Researcher: The target is a putative minor capsid protein from Granulicatella, possibly a single domain of it.

Target sequence: MKNVKQLLRLIKPTLIHTVEYQEYTDQDRNHTASYKDAVSIEHCRVDVQRTYTQNSNTESESISAVLFMFNGLTKPFVPLKEKSRVIHNGKTYRIYKIVDNYEPFTNTLFSYEVELINEA

Starting nanobody: QVQLVESGGGLVQPGGSLRLSCVASGFFVFFYDMNWFRQAPGKEREFVAGVRWIVYRPYYADSVKGRFTVSRDDAKNTVYLQMNSLKPEDTGVYYCKRSGRTELFDLWGQGTQVTVSS

Folding the sequences together gives this model.
């Protein structure tokens, strides 16, 4: 199966998530970040990864996620901004990195992979 | 649980074959690049084979081309490594890896031992 169309058929039924996106605007004098009103992003996929770190007398849990967005499926399909918030299942994440994926032979923007770090 | 579990390793004679399986839990393999690595005793972990998610294209290290075949079964959420014409230098622990765009989202399995000896 070397067909992008077949890959999209596998992907489409997995895009069952809706997230709330709050775009970062700036940081005030007290180093408090500000955000635009929340926008719902529908028909996306969130994969969550938990990492446990144990030091001497402490143990901590770190939660990371990847938000997958697909052109023509995710609504809205728009570029997101670094430092922005994504809320999913009651957890707030900060956008760490955004990766653009293009179709191999058409150079058409295909998807975003949005790497998220949980805000404690 | 997000994890990768390898299986199918064992002891085999030179010229023999093995099929390794890597079962993924907590995510779909068709969202990621999936790779096999191996580590011989006293050596660093080295790339063996992989498959890219968008193009579904196999990639191989020169040392295994023509002998090994990597594949992905999306219905079983499993990646396979078919190893034919095995040689003693193929001995090692074989690891399945999910590659993220950054190392932050890389995921390794615990590995399965492959031993090629008479």
């Amino acid at each position: 199966m070397k067909n992008v169309k077949q890959l999209l058929r596998l992907i489409k039924p997995t895009l069952i998530h809706t997230v709330e996106y709050q775009e970062y605007t700036d940081q005030d004098r007290n180093h408090t970040a500000s955000y635009k009103d929340a926008v719902s992003i529908e028909h996306c996929r969130v994969d969550v990864q938990r990492t446990y770190t144990q030091n001497s007398n402490t143990e901590s849990e770190s939660i990371s996620a990847v938000l997958f967005m697909f052109n023509g499926l995710t609504k809205p399909f728009v570029p997101l901004k670094e430092k922005s918030r994504v809320i999913h299942n009651g957890k707030t994440y900060r956008i760490y990195k955004i990766v653009d994926n293009y179709e191999p032979f058409t150079n058409t923007l295909f998807s975003y992979e949005v790497e998220l770090i949980n805000e404690a | 649980q997000v994890q990768l579990v390898e299986s199918g390793g064992g002891l085999v004679q030179p010229g023999g074959s093995l099929r390794l399986s890597c079962v993924a839990s907590g995510f779909f393999v068709f969202f990621y690049d999936m790779n096999w690595f191996r580590q011989a005793p006293g050596k660093e972990r080295e790339f063996v084979a992989g498959v890219r998610w968008i193009v579904y294209r196999p990639y191989y290290a020169d040392s295994v081309k023509g002998r090994f075949t990597v594949s992905r079964d999306d219905a079983k959420n499993t990646v396979y490594l078919q190893m034919n014409s095995l040689k003693p230098e193929d001995t090692g622990v074989y690891y399945c890896k999910r590659s993220g765009r950054t190392e932050l989202f890389d995921l390794w399995g615990q590995g399965t031992q492959v031993t090629v000896s008479s």

Modeller: All structures and binding effects here are computed predictions, not experimental measurements.

Researcher: Numbering each chain sequentially, what happens with nanobody mutations F31W in CDR1 and W53V in CDR2?

Modeller: Predicted affinity decreases sharply. F31 lies against target I11, R45, F68 and F70, and W53 against target L7, F70 and F110. The mutant has no reliable modelled pose. Enlarging one side chain and shrinking the other may spoil the fit to this largely hydrophobic patch, but their effects cannot be separated.

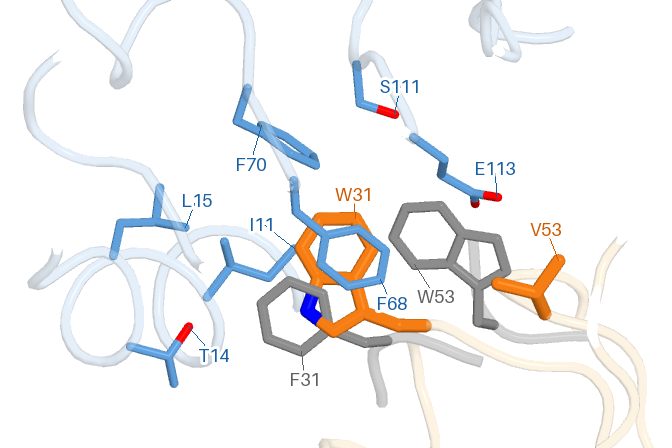
F31W and W53V near target I11, F68 and F70, with old side chains gray, new ones orange and target residues blue. These views use one predicted model apiece and draw its polar contacts as dashes; only those that persist from model to model count as bonds in the text.

Researcher: What about Y32K in CDR1?

Modeller: It is strongly disfavored by the calculation. Y32 hydrogen-bonds to target D47 and rests against target F68. Lysine could in principle pair with the aspartate, yet no dependable complex emerges, suggesting that a positive charge cannot replace the ring and hydroxyl.

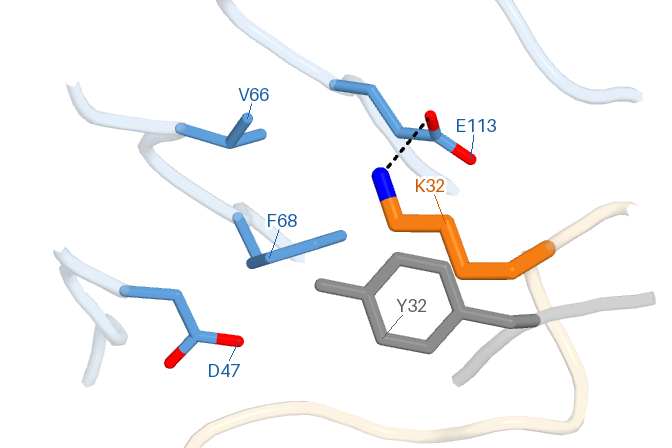
Y32K with target D47 and F68.

Researcher: And F30I in CDR1 with R101S in CDR3?

Modeller: Predicted binding is essentially unchanged, so the starting design remains the reference. I30 keeps target helix residues L10 and I11, trading T14 for L7. R101 touches target V99, hydrogen-bonds to N101 and forms a salt bridge with E113; serine instead hydrogen-bonds to E113 and E115. Nanobody F31 also gains target T14 and L15, so gains may offset losses.

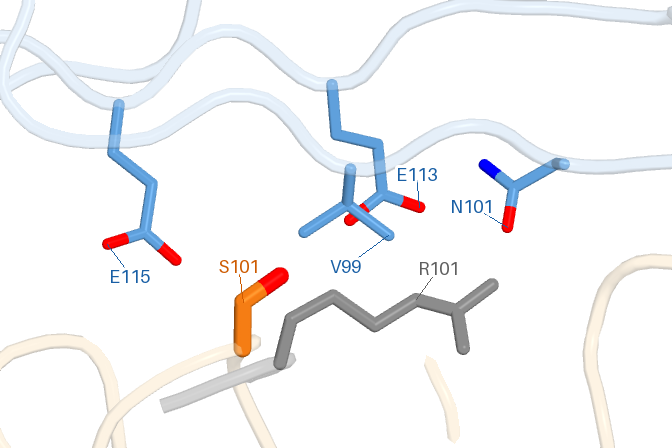
R101S with target V99, N101, E113 and E115.

Researcher: How does F28P in CDR1 fare?

Modeller: This mutant is expected to be a much weaker binder. F28 spans target T14 and R45, whereas proline reaches only R45, and nanobody T102 loses its hold on target E115. Removing the ring and constraining the backbone may both contribute.

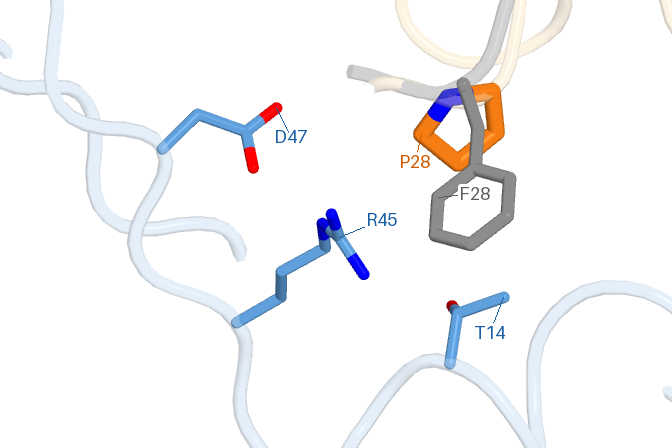
F28P with target T14, R45 and D47.

Researcher: Suppose Y32V is combined with D106R in CDR3?

Modeller: Predicted binding is greatly reduced. No trustworthy pose remains. Valine lacks the hydroxyl and ring that Y32 offers target D47 and F68, while D106 only grazes target Q49. Losing tyrosine is a plausible cause, given Y32K, though the charge reversal could also matter.

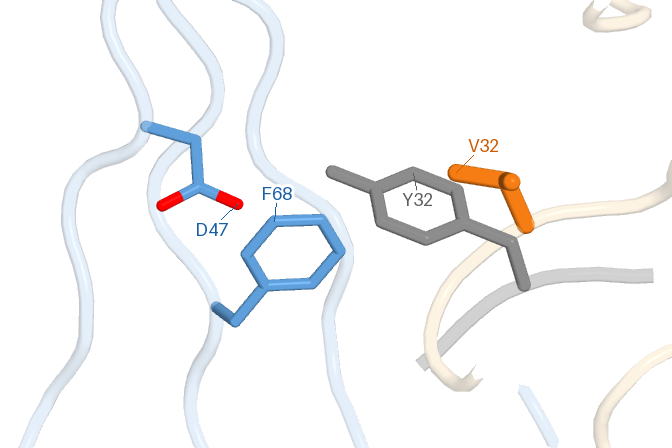
Y32V with target D47 and F68.

Researcher: What does F105W do in CDR3?

Modeller: It is expected to reduce affinity. F105 lies on the target strand at S64, A65 and V66. Tryptophan keeps those neighbours and adds Q49, so the contacts do not explain the decline.

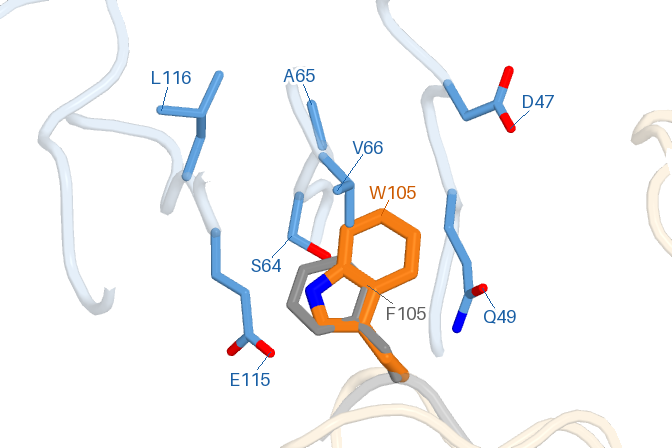
F105W with target Q49, S64, A65 and V66.

Researcher: And F28Y?

Modeller: Predicted affinity increases, and this mutant becomes the reference. Tyrosine covers target T14 and R45 just as phenylalanine does. Its hydroxyl may suit these polar neighbours, but no new hydrogen bond appears to account for the gain.

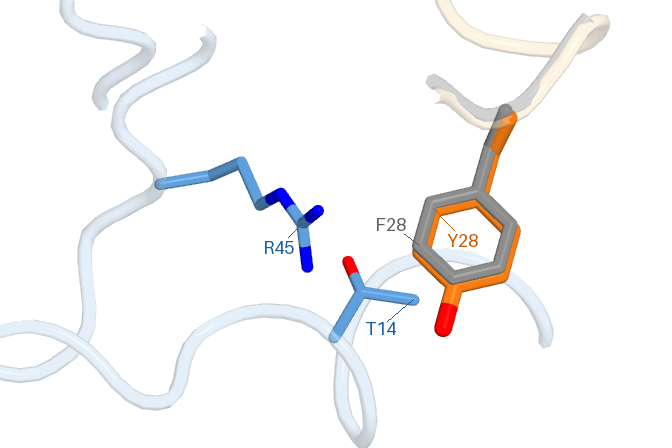
F28Y with target T14 and R45.

Researcher: What is the effect of P58T in CDR2?

Modeller: The calculation disfavors it. Neither residue makes lasting contact with the target, although nanobody T102 no longer nestles against target E115. Any effect is presumably indirect, perhaps through the loop shape that proline supports.

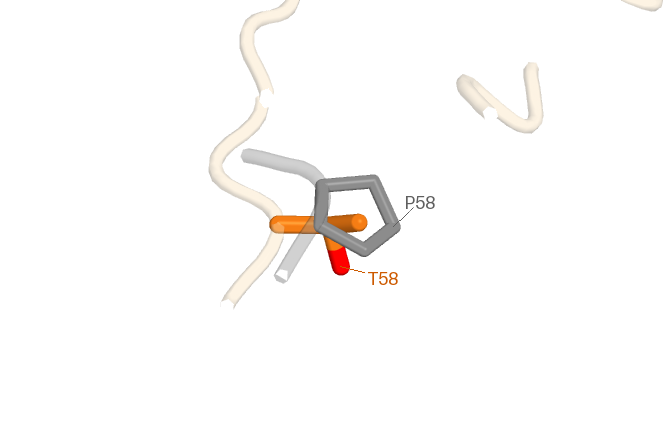
P58T, with no target residue near enough to be drawn.

Researcher: How about Y28L with F105L?

Modeller: Together they are expected to reduce affinity substantially. L28 still meets target T14 and R45. L105 retains target Q49 and V66 but exchanges D47, V48, S64 and A65 for I63 and E115. Nanobody F31, W53 and framework D74 also lose contacts with the target helix. Flat rings may seat the loops better, though neither mutation is isolated.

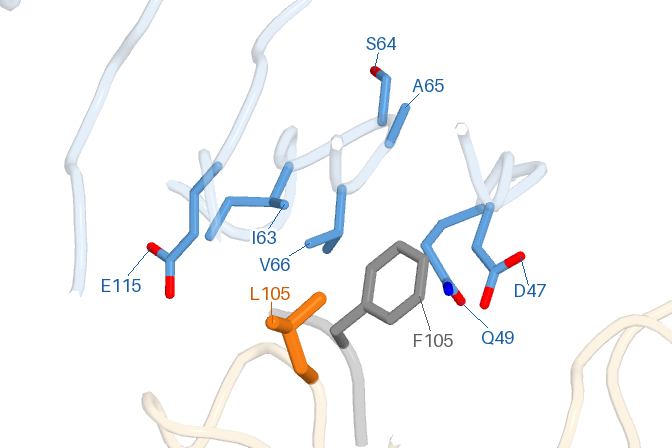
F105L with target Q49, I63, S64, V66 and E115.

Researcher: What if F31W is paired with R101E?

Modeller: Predicted affinity falls steeply. W31 gains target L15 and a hydrogen bond to T14, but loses F70. E101 touches target K97 and V99 and makes a backbone hydrogen bond to E115, giving up arginine's bonds to N101 and E113. An acid near these target glutamates may be repelled, but the tryptophan could share responsibility.

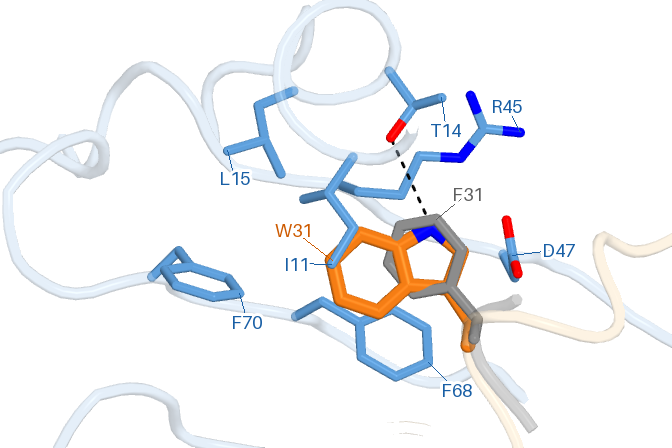
F31W with target I11, T14, L15, F68 and F70.

Researcher: And F31Q with Y56L in CDR2?

Modeller: The pair is heavily disfavored by the calculation. Q31 keeps only target F68, losing I11, R45 and F70, while position 56 shifts from target M1 to K2. Polar glutamine seems a poor match for the hydrophobic patch, although the mutations act together here.

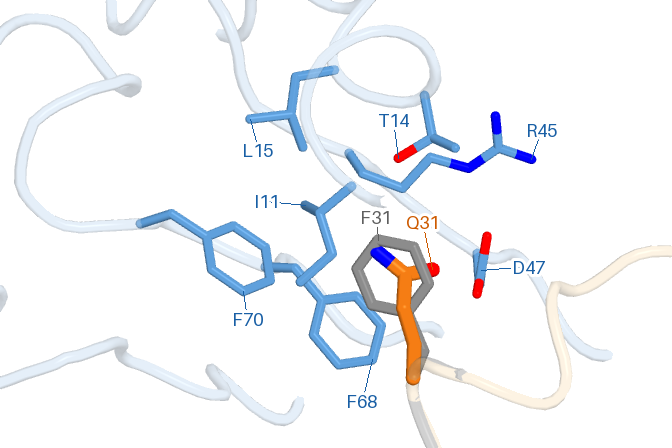
F31Q with target I11, R45, F68 and F70.

Researcher: What about Y56L with L104I in CDR3?

Modeller: Predicted binding is reduced. L56 again moves from target M1 to K2. L104 rests on target S64, whereas isoleucine only brushes S64 and Q49. Nanobody V55 loses target P104, and new backbone hydrogen bonds from CDR3 to target E115 apparently do not compensate. The smaller decline hints that F31Q contributes to the previous one.

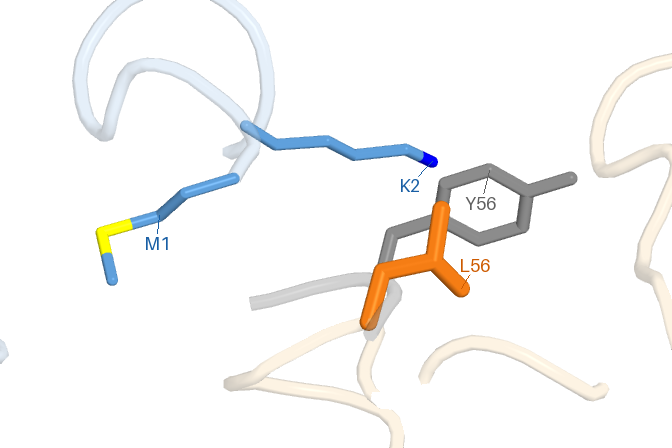
Y56L with target M1 and K2.

Researcher: How does T102S in CDR3 compare?

Modeller: It is expected to enhance affinity, and it joins Y28 in the reference. Serine preserves threonine's hydrogen bond to target E115, adds a backbone hydrogen bond there and reaches target Y96. Nanobody R101 gains a backbone hydrogen bond to target K97, though V55 and F105 shed some contacts. Dropping the methyl group may let the loop settle closer against the target's strands.

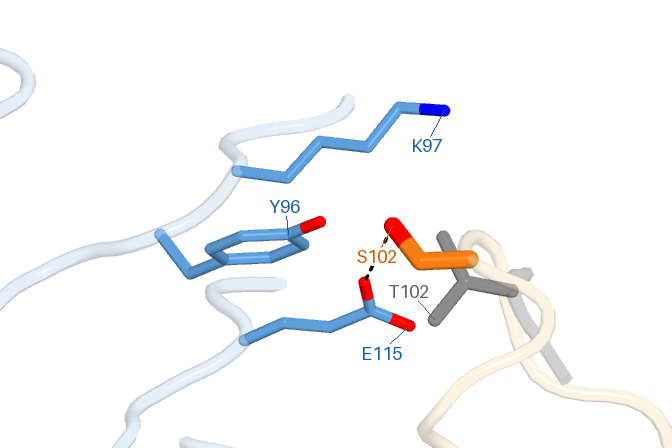
T102S with target Y96, K97 and E115.

Researcher: What happens with F105V?

Modeller: A weaker binder is expected. In this reference, F105 touches target S64, V66, Y96, E115 and L116. Valine retains only V66, and nanobody S102 loses target Y96. Nanobody L104 picks up Y96 and a backbone hydrogen bond to target S64, but this seems insufficient to replace the ring.

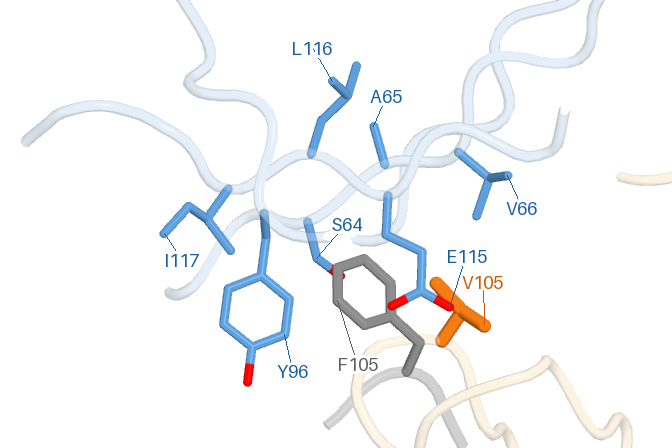
F105V with target S64, V66, Y96, E115 and L116.

Researcher: And Y28H?

Modeller: Predicted affinity decreases markedly. Histidine does not maintain tyrosine's contacts with target T14 and R45, and nanobody Y56 and D74 let go of target M1 and L10, respectively. Aromaticity alone appears insufficient; the smaller, more polar ring may cover this spot poorly.

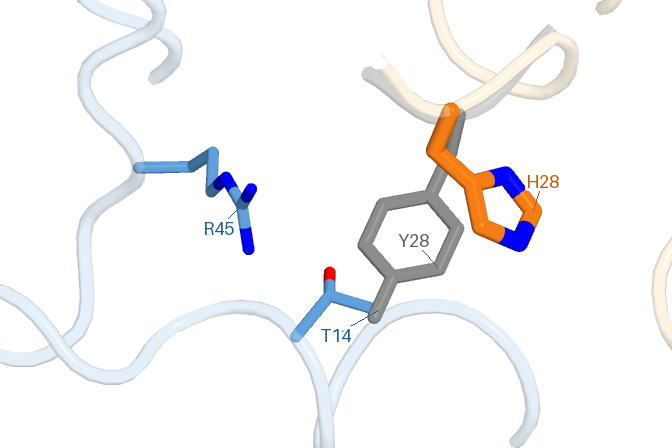
Y28H with target T14 and R45.

Researcher: What about Y32G with F105W?

Modeller: This is expected to be a far weaker binder. Glycine loses both the hydrogen bond to target D47 and the contact with F68. W105 shifts from target Y96, E115 and L116 toward D47, V48 and Q49. F105W alone is disfavored in an earlier background, and removing tyrosine probably adds to the penalty.

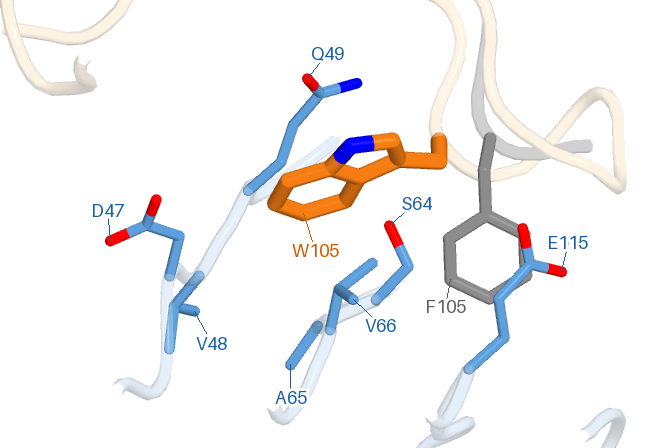
F105W with target D47, V48, Q49, S64 and V66.

Researcher: How does Y28F with D106S fare?

Modeller: Predicted binding is improved, and both mutations enter the reference. F28 keeps target T14 and R45. D106 only skims target Q49, and serine has no persistent contact, but neighbouring F105 gains a backbone hydrogen bond to Q49 while losing target V66. Since tyrosine is favored at 28 earlier, D106S may be the helpful change, but no mutant isolates it.

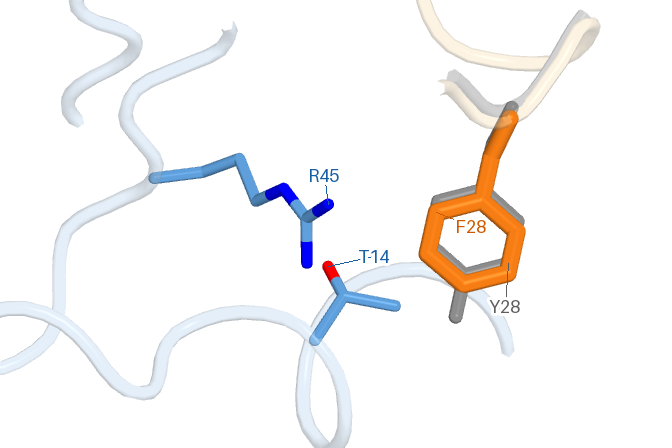
Y28F with target T14 and R45.

Researcher: What does G100L do in CDR3?

Modeller: It is disfavored by the calculation. Glycine hardly meets target E115, while leucine makes contact with target V66. However, nanobody R101 loses its hydrogen bond to target N101, and W53 and Y56 lose contacts too. The added bulk or reduced flexibility may displace useful neighbours.

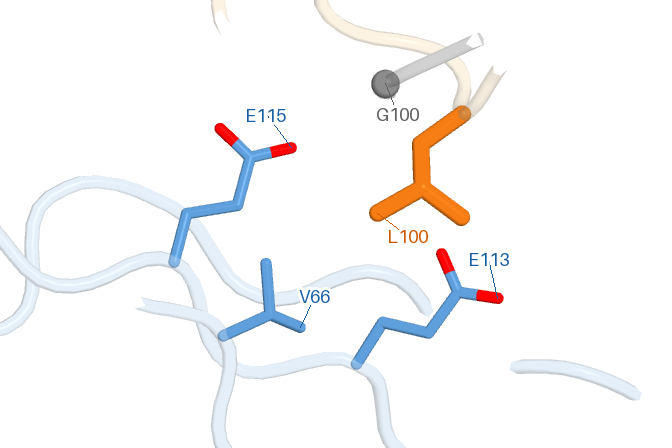
G100L with target V66, E113 and E115.

Researcher: And F105R?

Modeller: Predicted affinity drops considerably. Arginine forms salt bridges with target E113 and E115 and touches V66, but abandons S64, Y96, L116, I117 and the backbone hydrogen bond to Q49. Nanobody R101 also loses some contact with target E113. Charge pairing appears a poor exchange for the ring's fit.

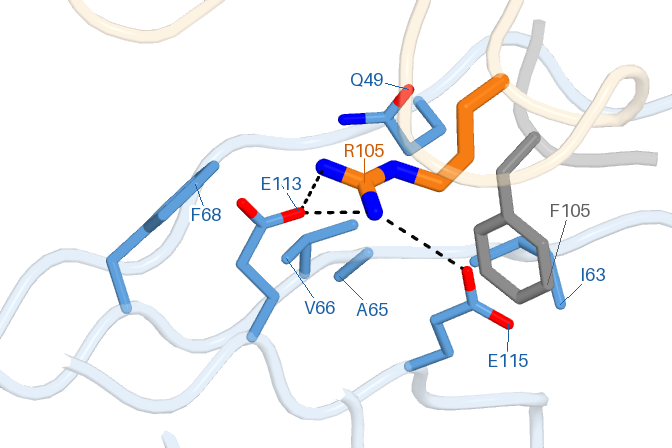
F105R with target Q49, V66, E113 and E115.

Researcher: Which design comes out best overall?

Modeller: The one carrying T102S and D106S, with position 28 back at phenylalanine. It is expected to be a much stronger binder than the starting design, and its interface is modelled with confidence.

Final nanobody: QVQLVESGGGLVQPGGSLRLSCVASGFFVFFYDMNWFRQAPGKEREFVAGVRWIVYRPYYADSVKGRFTVSRDDAKNTVYLQMNSLKPEDTGVYYCKRSGRSELFSLWGQGTQVTVSS

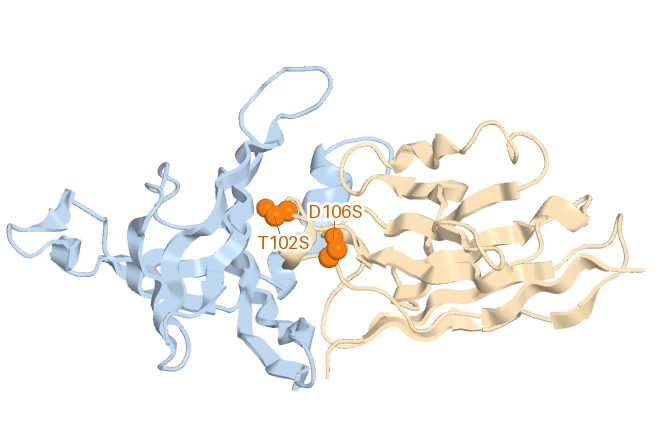
The whole final complex, with the target pale blue, the nanobody pale orange and side chains differing from the start as orange spheres.

Researcher: What does this target want from a binder?

Modeller: The predictions favor aromatic side chains across its helix and adjoining strands. That means phenylalanine or tyrosine at nanobody position 28 against target T14 and R45, and Y32 to meet target D47 and F68. F31 and W53 cover the patch around target L7, I11, F68, F70 and F110, though both are varied only in combinations. A hydrophobic residue at 30 lies along the helix, where isoleucine is tolerated alongside R101S.

In CDR3, the calculations favor polar partners for target E113 and E115: arginine, or possibly serine, at 101, and serine at 102. Phenylalanine at 105 outperforms every replacement tried, and serine at 106 is favored together with F28.

They disfavor proline or histidine at 28, loss of Y32, leucine at 100, threonine in place of P58 and probably an acid at 101. Extra contacts or salt bridges do not ensure better predicted binding, especially when they displace a well-seated ring.